The nanobody covers a patch of 5-carboxymethyl-2-hydroxymuconate isomerase from Chitinivorax made up of one face of a helix, the strand that follows it and a neighbouring loop. All structures here are computed, and every effect on binding is a judgement drawn from a modelled interface, with nothing measured.

Target sequence: MPHLILEYTANLHPHADRQALFHRLHETMMASGEFLLDEIKSRAICLDDYFVGAGGDHHAFAHLKIHMLDKRDGAVMARIAQSLLPVLSEAYQTALTSLQCQICVEVVPIRSDGYFKVVS

Starting nanobody: QVQLVESGGGLVQAGGSLRLSCAASGYTSGIKAVGWYRQAPGKERELVAGIIFEFDLPYYADSVKGRFTISRDNAKNTVYLQMNSLKPEDTAVYYCAANVRLDPTSLYWGQGTQVTVSS

A model of the two together, with the target as the first chain:
Amino acid sequence: MPHLILEYTANLHPHADRQALFHRLHETMMASGEFLLDEIKSRAICLDDYFVGAGGDHHAFAHLKIHMLDKRDGAVMARIAQSLLPVLSEAYQTALTSLQCQICVEVVPIRSDGYFKVVS
Amino acid sequence: QVQLVESGGGLVQAGGSLRLSCAASGYTSGIKAVGWYRQAPGKERELVAGIIFEFDLPYYADSVKGRFTISRDNAKNTVYLQMNSLKPEDTAVYYCAANVRLDPTSLYWGQGTQVTVSS
């Protein structure tokens, strides 16, 4: 564990390099002292179908969900998630400058007794 | 409504410096970000520097990184672009633009200020 899931509107595709972003997110997660680097797994999903407010091409959003085990204190989980918001914002700076762009980070606690893994 | 006025442009020799100012008035509390754009004759307008107010997070295009510094003074509702080590390639009209919360238009633009760098 953990899993990072980035969903982003298609008009954000040219505004960030996802591999470079994943590298920085993983470094920030590791710096918290809570995770081993090789356990952090990230993916991105490009959203072709999306709608914000009253619509329009000037709207964009990126939503990062951070799945981590619920054995941590809620304040620790929130602090870790908050530390990722500037990293996402930096990656999408050109969109935040030129579009009506929303950057969102959410912690998603996972039941420790419901998560299973095999490592080779 | 937001109104933006640029100042500080002019003629400078290569290697010189200029500081541009973007003074905002009107609904300034709604501004979320300010970008500096430039347009050279026959070229498209390009974003060269920006600042996101939430984190005071600066952005620089590769062509100006290390030479230009963006900053702001909240008390004066002004964003600055310090341009050092200027090159003839930096010659352009410079525009500031504000990204305003809850506004259906994309950006509010200033009138522009000319920067000319002689070799």
């Amino acid at each position: 564990m953990p899993h990072l899931i980035l969903e982003y509107t298609a008009n954000l595709h040219p505004h960030a390099d996802r591999q470079a972003l994943f590298h920085r997110l993983h470094e920030t997660m590791m710096a918290s002292g809570e995770f081993l680097l090789d356990e952090i797994k990230s993916r991105a999903i490009c959203l072709d179908d999306y709608f914000v407010g009253a619509g329009g091409d000037h709207h964009a959003f990126a939503h990062l969900k951070i799945h981590m085990l619920d054995k941590r204190d809620g304040a620790v989980m929130a602090r870790i998630a908050q530390s990722l918001l500037p990293v996402l914002s930096e990656a999408y700076q050109t969109a935040l400058t030129s579009l009506q762009c929303q950057i969102c980070v959410e912690v998603v606690p996972i039941r420790s007794d419901g998560y299973f893994k095999v490592v080779s | 409504q937001v109104q933006l006025v640029e100042s500080g442009g002019g003629l400078v020799q290569a290697g010189g410096s200029l500081r541009l100012s973007c003074a905002a008035s009107g609904y300034t509390s709604g501004i979320k970000a300010v970008g500096w754009y430039r347009q050279a004759p026959g070229k498209e307008r390009e974003l060269v520097a920006g600042i996101i107010f939430e984190f005071d997070l600066p952005y620089y295009a590769d062509s100006v990184k290390g030479r230009f510094t963006i900053s702001r003074d909240n008390a004066k509702n002004t964003v600055y672009l310090q341009m050092n080590s200027l090159k003839p390639e930096d010659t352009a009209v410079y525009y500031c633009a504000a990204n305003v919360r809850l506004d259906p238009t994309s950006l509010y633009w200033g009138q522009g200020t000319q920067v000319t760098v002689s070799s």

Residues are numbered sequentially along each chain, without an antibody numbering scheme. At the start, the binder's CDR2 residues I52, F55, L57, P58 and Y59, together with framework L47, lie along the target helix from L85 to T97. In CDR3, N99 hydrogen bonds to the target's L96, T97, L99 and Q100, V100 makes a backbone hydrogen bond to target Q100, and L107 rests against target S98. K32 in CDR1 also hydrogen bonds to target Q100.

The first candidate carries P58I in CDR2 and is predicted to bind more tightly than the starting design. Proline makes a backbone hydrogen bond to target Q93, whereas isoleucine only brushes that residue, and binder L57 stops packing against Q93 too. The gains lie in CDR3, where S106 now packs against target H58 and forms a backbone hydrogen bond to Q100. Removing the rigid proline may let the binder settle differently. P58I is carried forward.

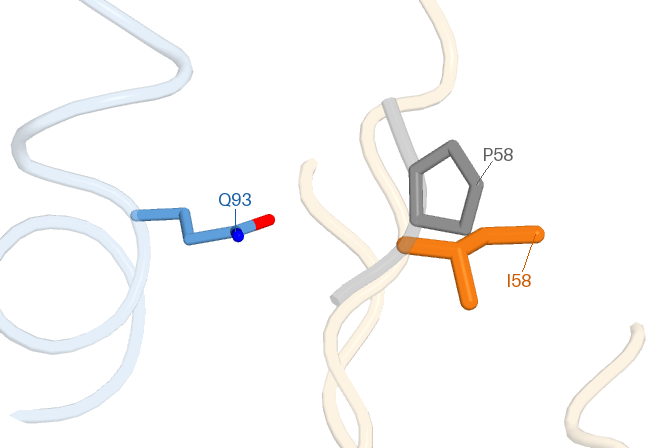
P58I beside target Q93, with the old side chain gray, the new one orange and target residues blue, as in all the close-ups. Dashes in these pictures mark polar contacts in a single prediction; only those that persist from model to model count as bonds in the text.

K32R, in CDR1, makes a far poorer predicted binder than the best design so far. In that design the lysine only grazes the target's L99, Q100 and C101, and with arginine the model finds no reliable placement for the nanobody. Arginine keeps the positive charge but has a broader tip. Such light contacts do not explain so large an effect, and lysine stays.

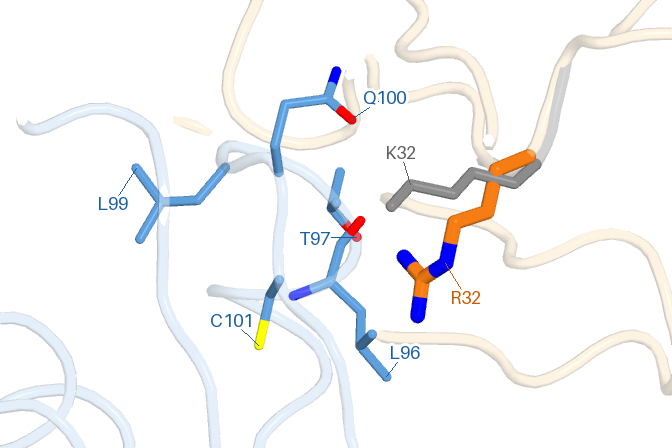
K32R laid onto the earlier design's pose, with target L96, T97, L99, Q100 and C101.

Combining V34I in CDR1 with S106G in CDR3 leaves predicted binding about the same. Either residue at position 34 just skims target T97. Glycine gives up the serine's packing on target H58 and its backbone hydrogen bond to Q100, while binder N99 gains packing on T97. These changes may offset each other, or the serine's contacts may be worth little. Neither substitution is kept.

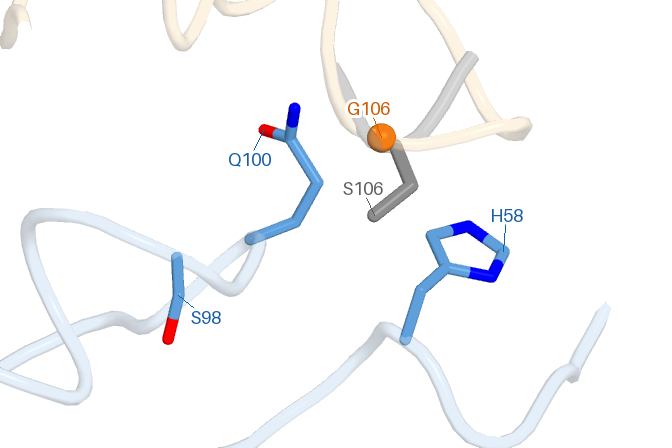
S106G with target H58, S98 and Q100.

With T105S in CDR3, the modelled interface holds steady. Threonine and serine both make only glancing contact with target Q100, so the methyl group that is removed appears to do little there. The best design so far is unchanged.

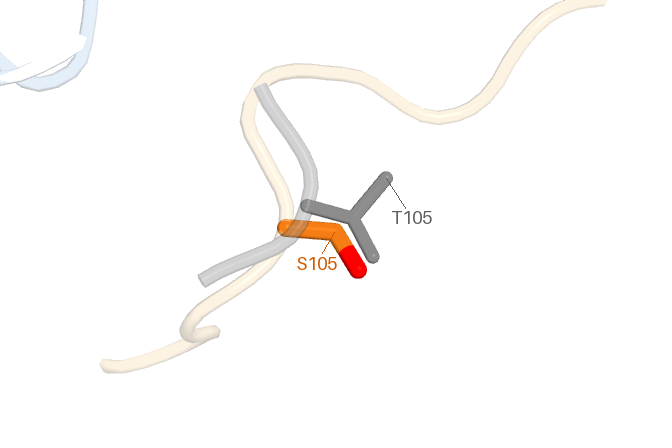
T105S, with no target residue close enough to be drawn.

The next candidate pairs V34P in CDR1 with L57N in CDR2, and the modelled interface deteriorates sharply. V34 hardly reaches target T97, but L57 lies against S89 and E90 on the helix, and the variant has no dependable pose. Asparagine replaces a hydrophobic surface with a polar amide, while proline could disturb the binder's own backbone. Either could be responsible, and both are dropped.

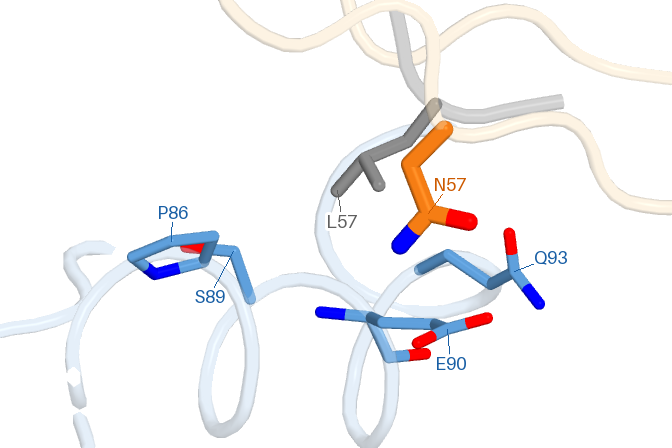
L57N laid onto the earlier design's pose, with target P86, S89, E90 and Q93.

L57R on its own is predicted to bind much more weakly. The leucine's packing against target S89 and E90 gives way to a complex that cannot be placed with confidence. Although arginine could in principle pair with the glutamate, this spot seems to prefer a compact hydrophobic group lying on the helix. Leucine is retained.

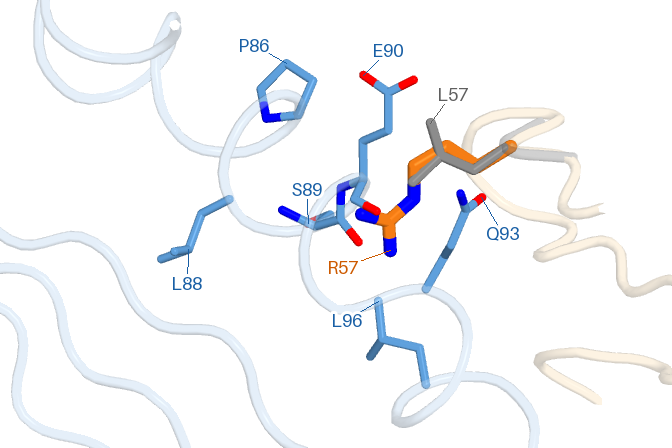
L57R laid onto the earlier design's pose, with target P86, L88, S89, E90, Q93 and L96.

Tried alone, V34I makes no real difference to predicted binding. The extra carbon leaves this CDR1 residue at the fringe of target T97, with no new packing, and valine stays.

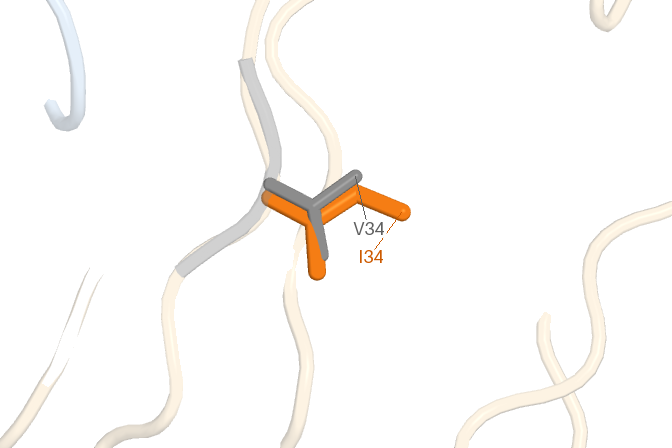
V34I, with no target residue near enough to show.

Together, F55Y in CDR2 and L107A in CDR3 are predicted to diminish binding greatly. F55 covers the target's L85, P86 and S89, L107 leans on S98, and the variant loses any well-defined binding position. Tyrosine brings a hydroxyl to a largely nonpolar patch, and alanine removes most of the leucine's packing surface. Their effects cannot be separated here, and neither is adopted.

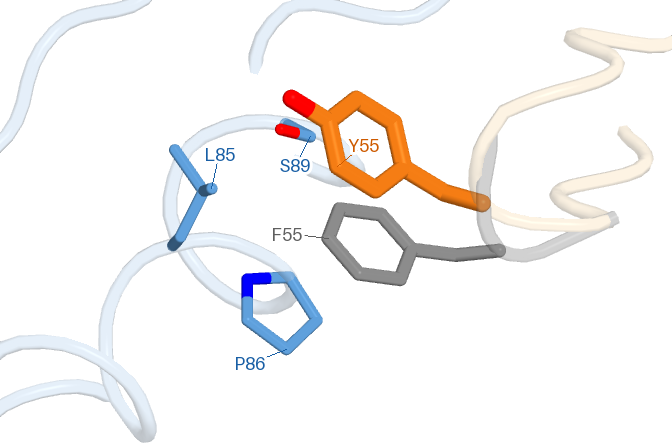
F55Y laid onto the earlier design's pose, with target L85, P86 and S89.

P104L and T105V, neighbours in CDR3, give a better predicted binder. Position 104 only brushes target H58, whether it is proline or leucine. Position 105 goes from grazing target Q100 to making a backbone hydrogen bond with it. Valine has the shape of threonine without the hydroxyl, so any help probably comes through how the loop sits. This candidate cannot divide the credit, and both substitutions enter the best design so far.

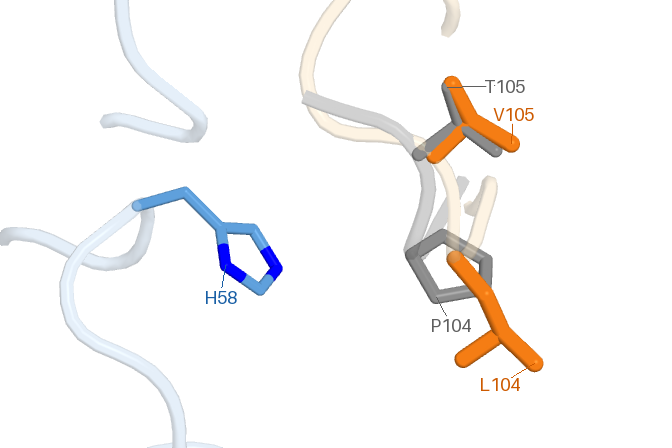
T105V and P104L with target H58.

When N99I and L107I are introduced in CDR3, predicted binding falls steeply. Binder N99 hydrogen bonds to the backbone of the target's L96, T97 and L99, and also to Q100, while L107 packs against S98. The variant has no trustworthy pose. An isoleucine side chain cannot replace the amide's hydrogen bonds, which makes N99I the likelier cause, but the altered branching at 107 may also count. Both are discarded.

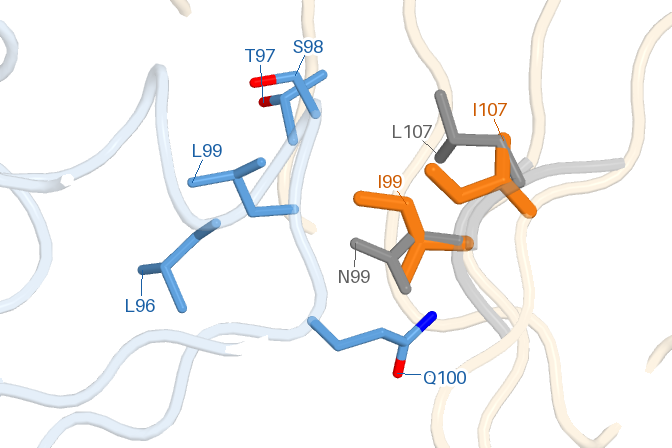
N99I and L107I laid onto the earlier design's pose, with target L96, T97, S98, L99 and Q100.

V105S is predicted to bind more weakly than the best design so far. The valine's backbone hydrogen bond to target Q100 disappears, and serine merely skims target H58. Next door, binder S106 loses its packing on H58 and its own backbone bond to Q100. Since serine and threonine fared alike earlier, a nonpolar side chain may hold this loop better than one bearing a hydroxyl. V105 remains.

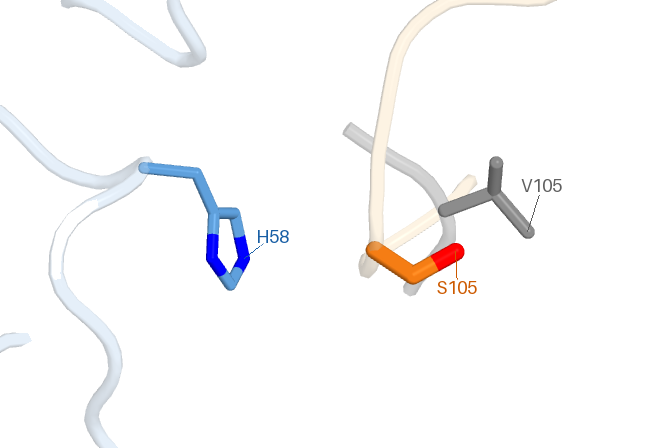
V105S with target H58.

Shortening a CDR2 side chain with I52V is predicted to boost binding. Valine packs against target Q93 and L96 just as isoleucine does, and binder L57 regains its packing on Q93. The smaller residue plausibly lets CDR2 fit the helix more snugly while staying hydrophobic. This candidate becomes the best design so far.

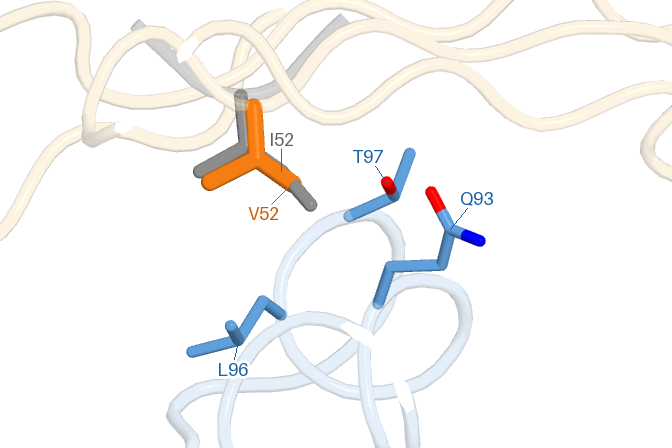
I52V with target Q93, L96 and T97.

A candidate with A33Y in CDR1 and L104H in CDR3 is a much poorer predicted binder. A33 lies at the edge of target L96 and T97, and L104 makes only passing contact with H58. After the change, the model cannot settle on a pose. A tyrosine ring may be too bulky where alanine sits so near the helix, though the histidine cannot be cleared of blame. Neither is carried forward.

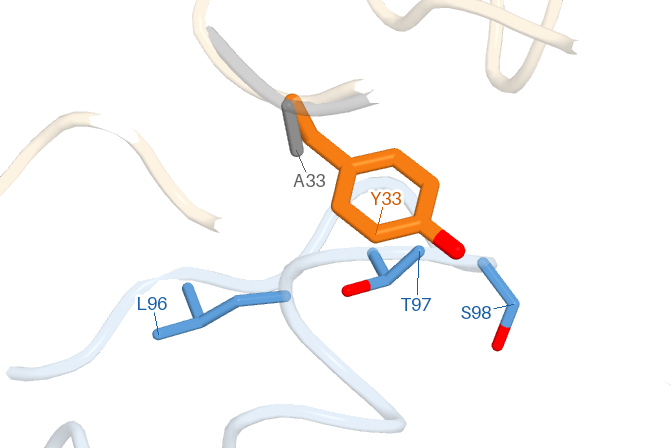
A33Y laid onto the earlier design's pose, with target L96, T97 and S98.

The modelled interface deteriorates badly with L57S in CDR2. Leucine now spans the target's S89, E90 and Q93, and with serine no convincing complex emerges. A small polar residue thus fares as poorly as the long charged arginine, and as the candidate containing asparagine. The likely common thread is the loss of leucine's hydrophobic cover on the helix, so L57 stays.

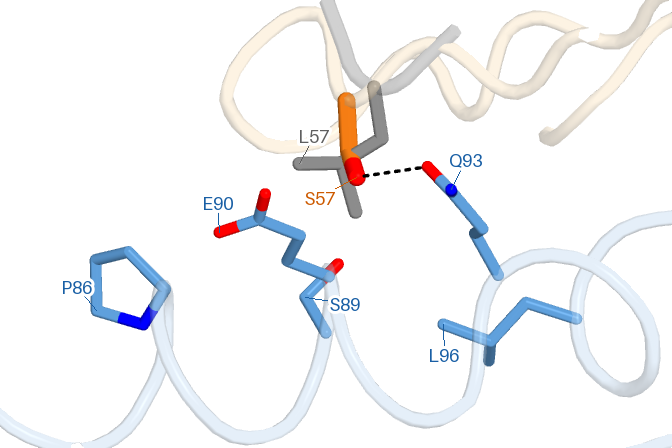
L57S with target P86, S89, E90, Q93 and L96.

S106G, this time alone, has no appreciable effect on predicted binding. In the best design so far this CDR3 serine only grazes target Q100, and glycine does the same. As in the earlier pairing with V34I, the side chain looks dispensable, but removing it gains nothing and serine is kept.

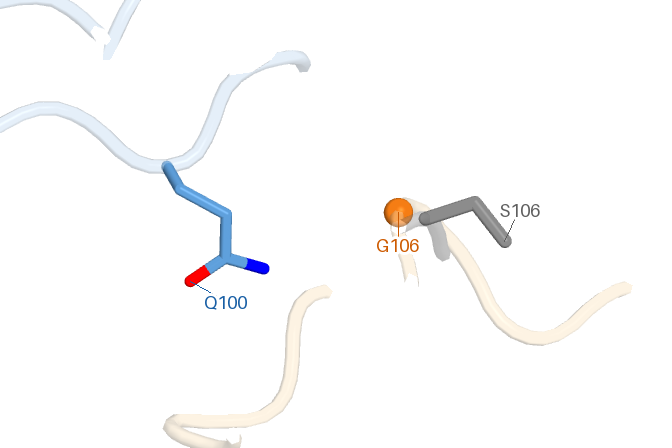
S106G with target Q100.

Restoring the CDR3 proline with L104P yields an equally good predicted binder. Both residues barely reach target H58. This suggests that T105V supplied the gain when the two positions changed together, although the design has since acquired I52V. L104 is left in place.

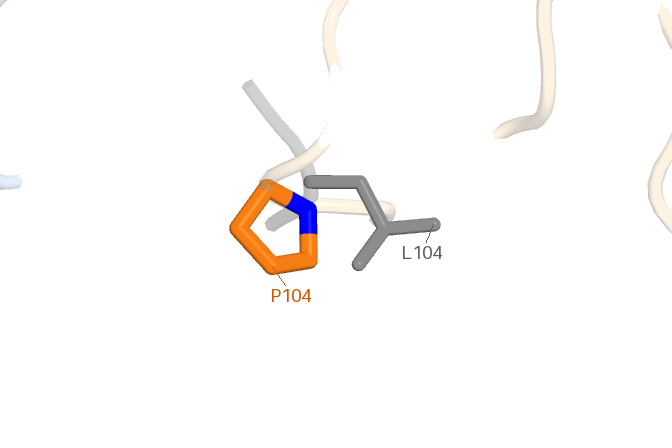
L104P, with no target residue within drawing distance.

K32R is tried again in CDR1, and the modelled interface is essentially unchanged. Neither lysine nor arginine keeps a lasting contact with the target here. The same substitution was heavily penalised before P104L, T105V and I52V were present, when lysine still brushed the target strand. Its effect therefore seems to depend on the rest of the design, and the substitution is not kept.

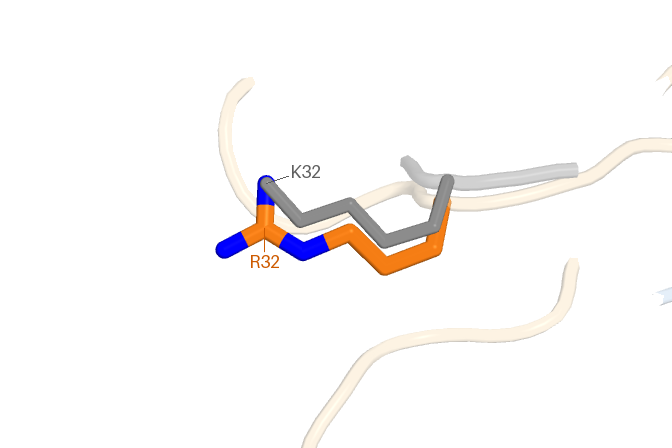
K32R, with no target residue close enough to appear.

With T28I and V34I, both in CDR1, the candidate is predicted to bind about as tightly as the best design so far. Position 28 has no consistent target contact as threonine or isoleucine, and position 34 again only skims target T97. The added hydrophobic bulk finds nothing to pack against, and neither substitution is taken up.

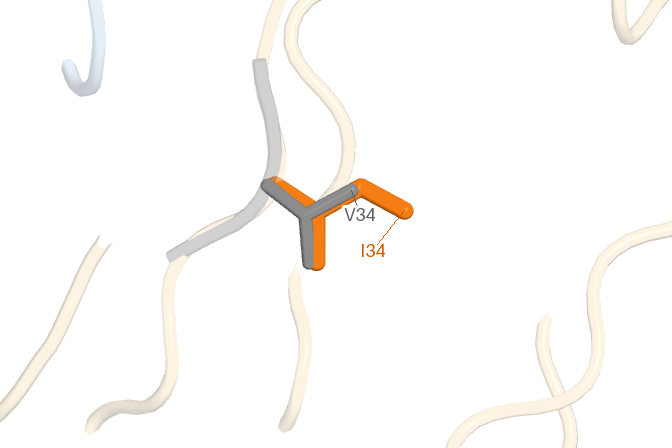
V34I, with no target residue near enough to be included.

The best design overall carries I52V, P58I, P104L and T105V. It is predicted to bind far more tightly than the starting nanobody, and its interface is modelled with confidence.

Final nanobody: QVQLVESGGGLVQAGGSLRLSCAASGYTSGIKAVGWYRQAPGKERELVAGIVFEFDLIYYADSVKGRFTISRDNAKNTVYLQMNSLKPEDTAVYYCAANVRLDLVSLYWGQGTQVTVSS

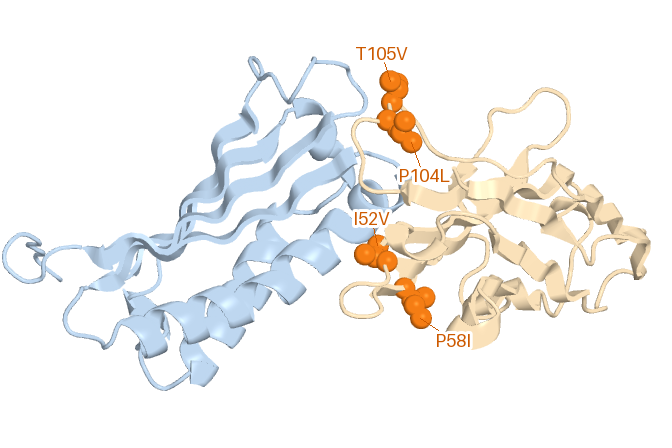
The whole final complex, with the target pale blue, the binder pale orange and the side chains that differ from the start as orange spheres.

The predictions favor a binder that lays hydrophobic side chains along the target helix and offers hydrogen bonds where the helix gives way to the strand. On the helix, binder F55 covers L85, P86 and S89, L57 covers S89, E90 and Q93, and V52 meets Q93 and L96. Y59 packs on Q93 and T94, and framework L47 on T94 and T97. Leucine at 57 has the clearest support, and valine is preferred to isoleucine at 52. Isoleucine is favored over proline at 58, and in the final model it makes a backbone hydrogen bond to Q93.

Beyond the helix, the binder's N99 amide bonds to the backbone of target L96, T97 and L99 and also to Q100, binder V100 adds a backbone bond to Q100, and L107 packs against S98. Valine is favored at 105, although its bond to Q100 does not persist in the final model. Binder positions 28, 104 and 106 tolerate some change, as does 34 with isoleucine, but offer no predicted gain.

The predictions argue most clearly against polar or charged residues at 57, and also against serine in place of V105. Arginine at 32 is risky in some backgrounds. Replacing N99, F55 or L107, enlarging A33, or introducing proline at 34 or histidine at 104 also calls for caution, though each of those large predicted losses comes from a paired substitution.